Client: My target is a YbaB/EbfC DNA-binding family protein from Anaerosporobacter: MSKSIEGIIDKATISFQMIHEVNTAIERLCAETKDSEDMNISVEDECLNVKIKVGVNSAYTQIAMSELYVKVMNSETDDCYEKIVEIIGEGINQNIMEYANYAK

My starting minibinder is: QLFWDFSEREFREALREVVEESGIGDEIEDEEELVEYFMRVFQRLADRNGEEASPKRIRKIARLHVKLVNVLDEKEN

Co-folded model of the target and the binder:
């Protein structure tokens, strides 16, 4: 399917800017949690890695950076930082739910 | 980092330069052709900043941008 050149230039510019906004938000999250014993956020192997300590247990989620960009791009939320926090929370929540089901 | 620290103006200008140099009409029909144009854009930007970038990394970034352009196309419809 063909795409107009001017449409591509406009959309690529939007995508480029959104990628920078996501990267900036992740840098903020990493800086805010740098010294935390309860939460660790890092980007390794092109994945966002989040570990959170809940009492004596730990919960973990891993999200490919390319998937993160797509999820933010598809979001109806204007706040990139808040959307990333939501995505992380959903991933952590899912892993906690899976543990609870197995422990029964 | 996955991306160089370029401004959106620099990116847009480089993309226009690649399009003009290629002699493309008003439309692109082939997604792989679009990937190749983005690869040329990112190579050009890396060269201007004196940065080394592997062809593999440049291809990954180019494919990411094509993927995101397609996401925006789908949202328009």
């Amino acid at each position: 399917m063909s795409k107009s050149i001017e449409g591509i230039i406009d959309k690529a510019t939007i995508s480029f800017q959104m990628i920078h906004e996501v990267n900036t938000a992740i840098e903020r999250l990493c800086a805010e949690t740098k010294d935390s014993e309860d939460m660790n956020i890092s980007v390794e192997d092109e994945c966002l890695n989040v570990k959170i300590k809940v009492g004596v247990n730990s919960a973990y989620t891993q999200i490919a950076m390319s998937e993160l960009y797509v999820k933010v791009m598809n979001s109806e939320t204007d706040d990139c930082y808040e959307k990333i926090v939501e995505i992380i929370g959903e991933g952590i929540n899912q892993n906690i739910m899976e543990y609870a089901n197995y422990a029964k | 980092q996955l991306f160089w620290d370029f401004s959106e103006r620099e990116f847009r200008e480089a993309l226009r330069e690649v399009v003009e140099e290629s002699g493309i009409g008003d439309e692109i029909e082939d997604e792989e052709e679009l990937v190749e144009y983005f690869m040329r854009v990112f190579q050009r930007l890396a060269d201007r900043n004196g940065e080394e970038a592997s062809p593999k990394r440049i291809r990954k970034i180019a494919r990411l941008h094509v993927k995101l352009v397609n996401v925006l196309d789908e949202k328009e419809n």

Where do they meet?

Consultant: Mainly along the target's N-terminus and the helix from Ile5 to Ile19, plus a helical stretch from Ser66 to Asn74. The binder uses its three helices and nearby loops. All structures and outcomes here are computed, with each effect inferred by comparing predicted interfaces rather than measured.

Client: Does I24F increase binding, decrease it or leave it unchanged?

Consultant: It decreases predicted binding. The binder's loop residue Ile24 rests against the target's Ile5, while phenylalanine finds no stable contact. The ring probably fits less well than a branched chain.

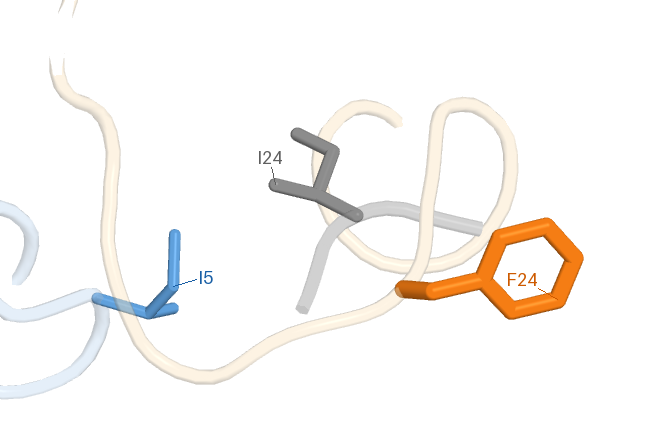
I24F beside the target's Ile5, with the old side chain gray, the new one orange and target residues blue. These views use one predicted model apiece and draw its polar contacts as dashes; a bond that most other predictions lack is treated as absent in the text.

Client: Any binding penalty from L72W?

Consultant: None predicted, and no bonus either. In helix 3, tryptophan keeps leucine's contacts with the target's Lys11, Ile14 and Met73 and adds a hydrogen bond to Ser15. The binder's Leu68 loses the target's Met18, however, so gains and losses may cancel.

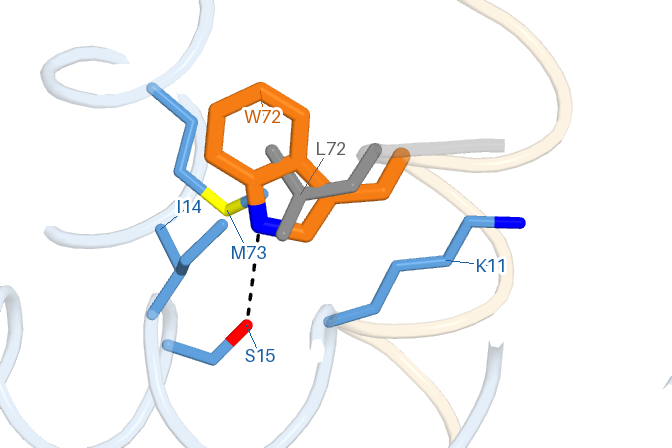
L72W with the target's Lys11, Ile14, Ser15 and Met73.

Client: Consider D5Q. Does it raise, lower or preserve binding?

Consultant: It should preserve it. This loop aspartate only grazes the target's His20, and glutamine has no lasting partner, so little seems at stake.

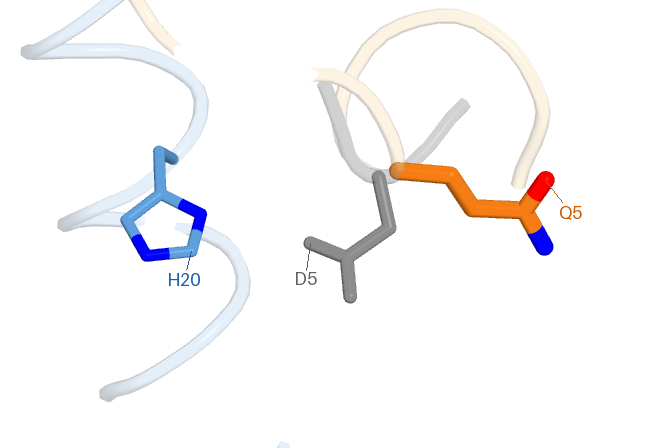
D5Q near the target's His20.

Client: How would you classify L34Q?

Consultant: As a decrease in predicted binding. Leu34 in helix 2 lies against the target's Ile8, and glutamine gives up that contact. A polar amide is probably a poor partner for this hydrocarbon surface.

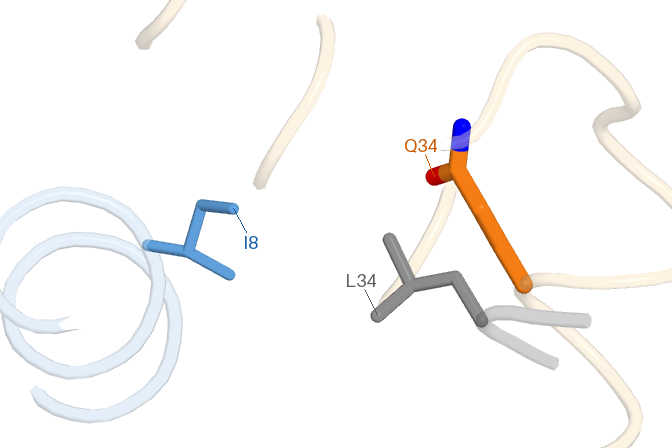
L34Q beside the target's Ile8.

Client: Does D26E carry a penalty?

Consultant: Neither a penalty nor a bonus is expected. This loop residue hydrogen-bonds to the target's Ile5 backbone to backbone, which either acidic residue can do.

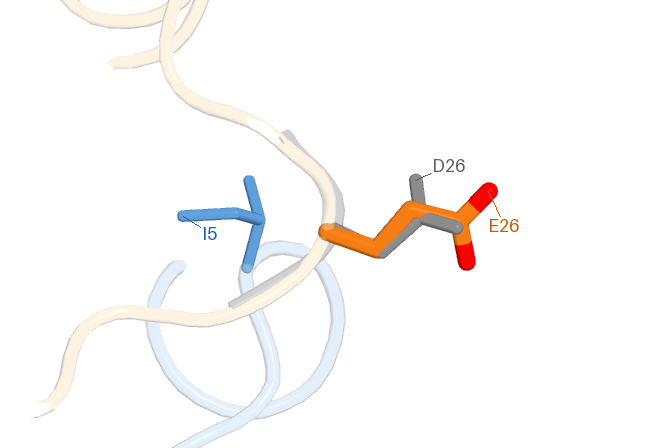
D26E beside the target's Ile5.

Client: What does I28G do to binding?

Consultant: It lowers it in the prediction. The binder's Ile28 covers the target's Ile5 and Ile8 and forms a backbone hydrogen bond with Lys3. Glycine keeps none of this, and the binder's Ile24 and Asp26 also release Ile5. Losing the side chain and adding flexibility plausibly loosens the whole loop.

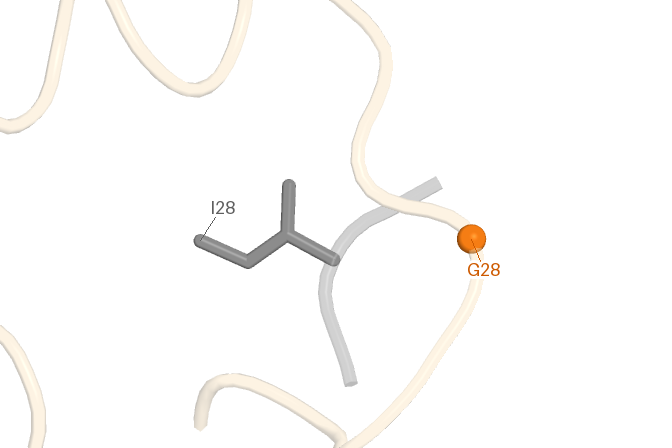
I28G with the old binder overlaid on the new pose, where no target residue is near enough to be drawn.

Client: Is binding increased, decreased or unchanged with F11L?

Consultant: Increased, by prediction, so this candidate becomes the current lead. Phe11 in helix 1 touches the target's Ala12, Thr13 and Phe16, while leucine keeps only Phe16. But the binder's Leu15 now reaches Ala12 and its Tyr37 reaches Ile8. The smaller side chain may let its neighbours settle closer, despite some lost contacts with the target's Ile19 and Tyr69.

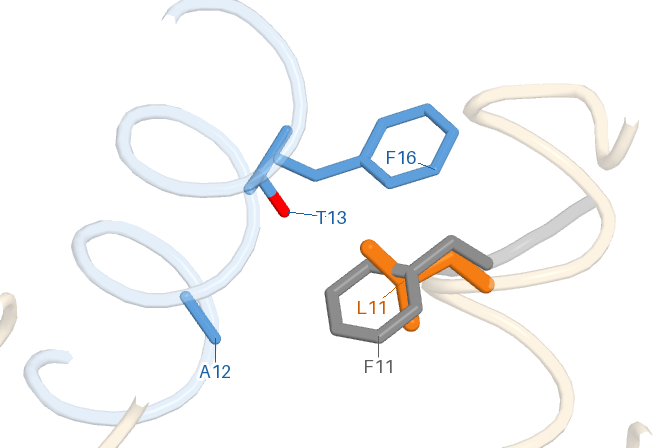
F11L with the target's Ala12, Thr13 and Phe16.

Client: On that lead, is there a cost to Y37N?

Consultant: Yes, a predicted penalty. Tyr37 in helix 2 loses its new contact with the target's Ile8, and the binder's Leu15 leaves Ala12. Asparagine is likely too short and polar to stand in for the ring.

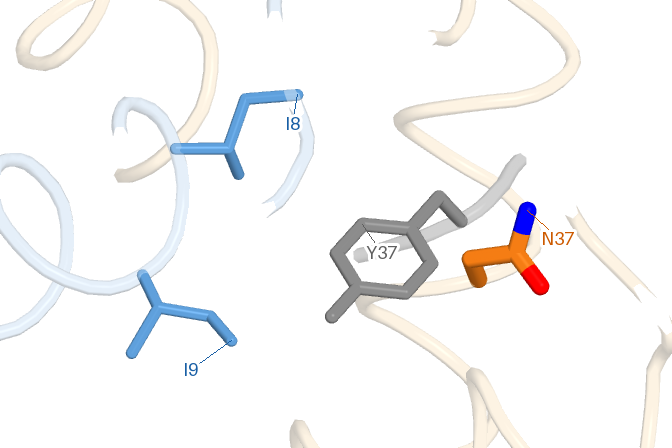
Y37N near the target's Ile8 and Ile9.

Client: Take V71I. Does it raise, lower or preserve binding?

Consultant: It raises modelled binding and joins F11L in the current lead. Val71 in helix 3 touches only the target's Met73, whereas isoleucine also reaches Val70 and Asn74. The extra carbon seems to fill available space, and the binder's Lys75 now meets Asn74 too.

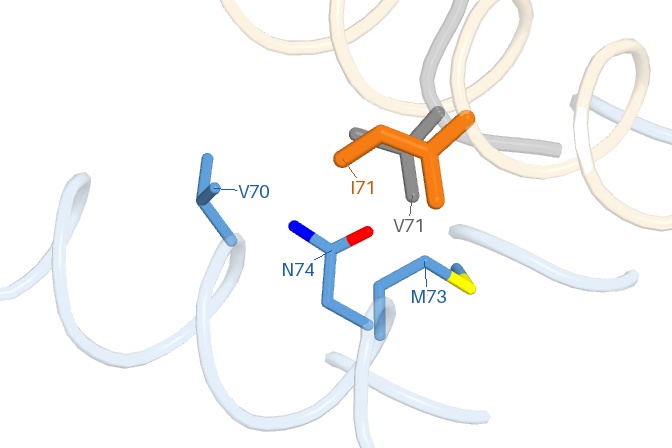
V71I with the target's Val70, Met73 and Asn74.

Client: How do you classify the reversal, L11F, with Ile71 in place?

Consultant: As a large decrease in predicted binding. Phenylalanine keeps the target's Phe16 and regains Ala12, but the binder's Leu15 loses Ala12, and its Phe6 and Glu8 lose Phe16. This supports the idea that the ring obstructs its neighbours.

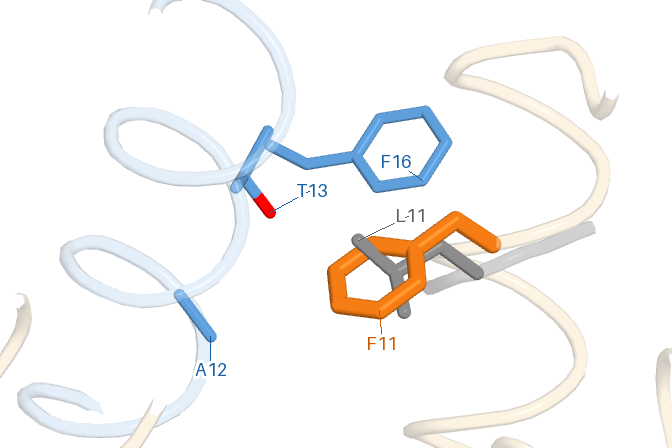
L11F with the target's Ala12, Thr13 and Phe16.

Client: Any penalty from E27S?

Consultant: None expected, nor any gain. The loop's Glu27 hydrogen-bonds to the target's Ser2 and lies against Lys3, while serine only brushes Ser2 through Ile5. Those glutamate contacts appear dispensable.

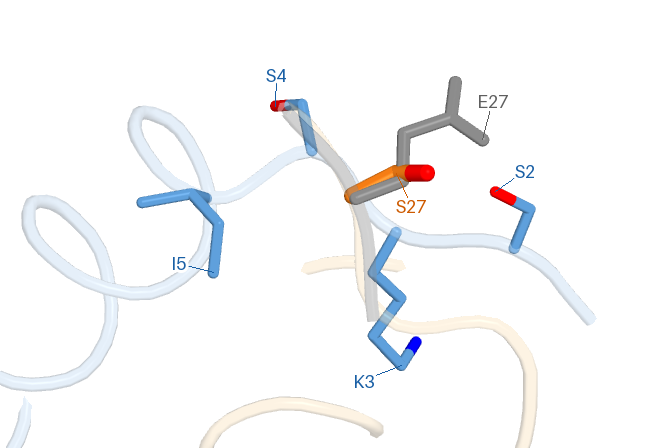
E27S with the target's Ser2, Lys3, Ser4 and Ile5.

Client: And how does L64A affect binding?

Consultant: It lowers predicted binding sharply. Leu64 in helix 3 sits against the target's Ser66 and Tyr69, while alanine hardly reaches Ser66. The salt bridge from the binder's Lys60 to the target's Glu46 also disappears. Leucine's bulk probably steadies this side of the interface.

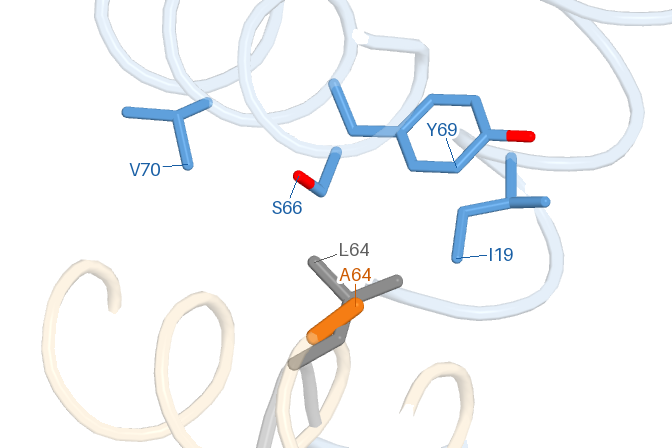
L64A with the target's Ile19, Ser66, Tyr69 and Val70.

Client: Is E8V an increase, a decrease or no change?

Consultant: No real change is predicted. Glu8 in helix 1 touches the target's Thr13, Phe16 and Gln17, hydrogen-bonding to the last, and valine merely touches Gln17. The contacts don't explain why that loss is tolerated.

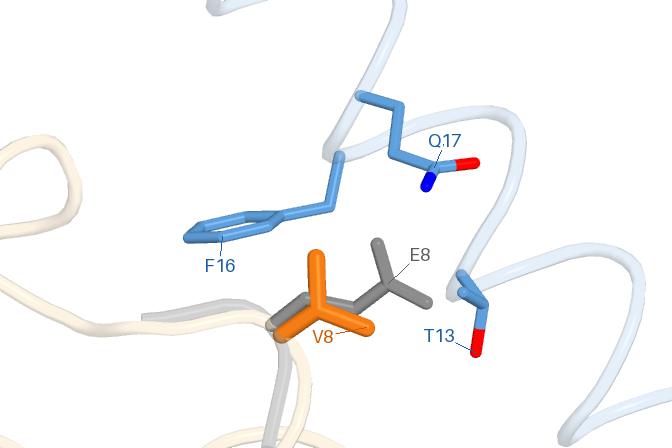
E8V with the target's Thr13, Phe16 and Gln17.

Client: Does K75R cost anything?

Consultant: No, and it earns no predicted bonus. Near the end of helix 3, Lys75 hydrogen-bonds to the backbone of the target's Met73 and Ser75 and touches Asn74. Arginine keeps the Met73 bond and trades the rest for a salt bridge to the target's Glu76, apparently an even exchange.

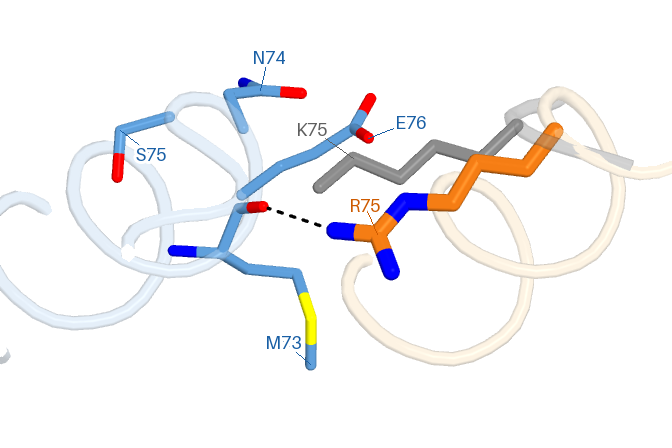
K75R with the target's Met73, Asn74, Ser75 and Glu76.

Client: Consider K75L. Is binding raised, lowered or preserved?

Consultant: Lowered, according to the prediction. Leucine's side chain cannot donate hydrogen bonds and only skims the target's Met73. Together with the arginine result, this suggests the position needs a long, positively charged donor.

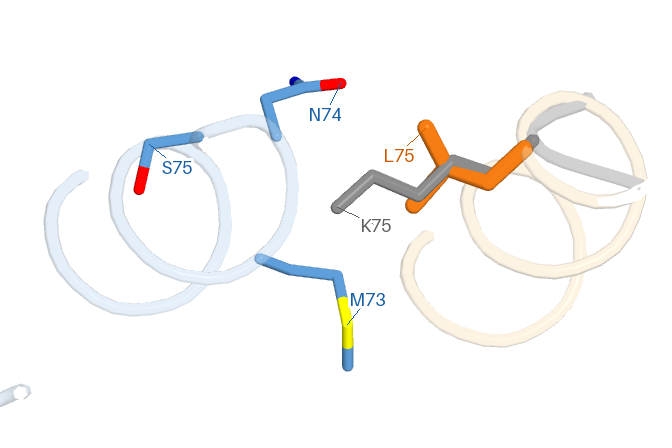
K75L with the target's Met73, Asn74 and Ser75.

Client: How would you classify I28Y?

Consultant: As decreased predicted binding. Tyrosine touches the target's Lys3 and Ile8, but loses isoleucine's contact with Ile5 and its backbone bond to Lys3. The binder's Phe38 also leaves Ile8. Since glycine fares poorly too, shape seems to matter more than bulk alone.

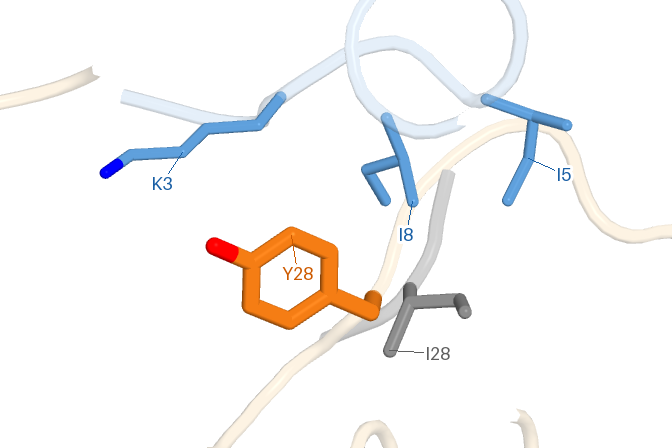
I28Y with the target's Lys3, Ile5 and Ile8.

Client: Is there a penalty for D26E on the current lead?

Consultant: Again, none predicted and no bonus. The backbone bond to the target's Ile5 persists. The binder's Lys60 loses its salt bridge to Glu46 with little effect, so that bridge alone is unlikely to explain the L64A result.

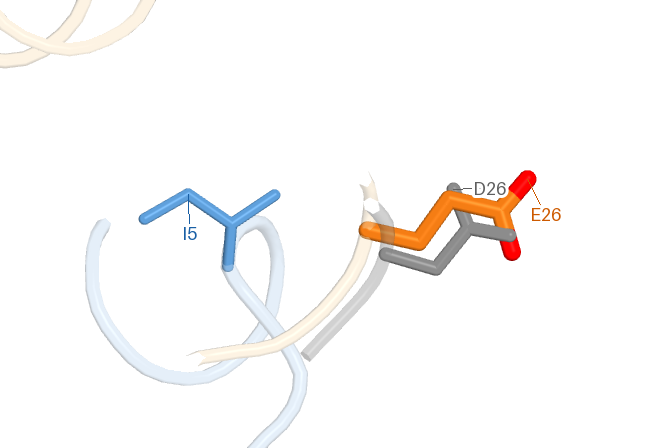
D26E in the current lead, beside the target's Ile5.

Client: Which design comes out best?

Consultant: The one carrying just F11L and V71I. It is predicted to bind far better than the start, with a confidently modelled interface: QLFWDFSERELREALREVVEESGIGDEIEDEEELVEYFMRVFQRLADRNGEEASPKRIRKIARLHVKLVNILDEKEN

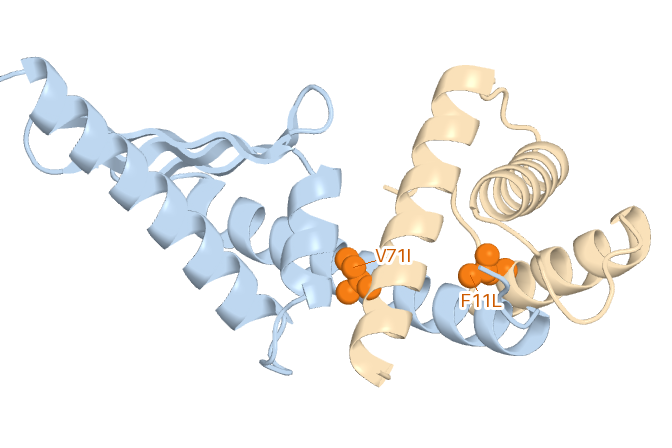
The final complex, with the target pale blue, the binder pale orange and side chains that differ from the start as orange spheres.

Client: So what does this target want from a binder?

Consultant: The predictions favor well-fitted hydrophobic side chains. Around the target's Ile5 and Ile8, they favor the binder's Ile24, Ile28, Leu34 and Tyr37, with loop backbone bonds to the target's Lys3 and Ile5. Against its Phe16, they prefer leucine at binder position 11. Along its Ser66 to Asn74 stretch, they favor leucine at 64, isoleucine at 71, and lysine or arginine at 75.

Binder positions 5, 8, 26, 27 and 72 tolerate the mutations tried, without predicted gain. The predictions argue against aromatic rings at 11, 24 and 28, glycine at 28, polar amides at 34 and 37, alanine at 64, and leucine at 75.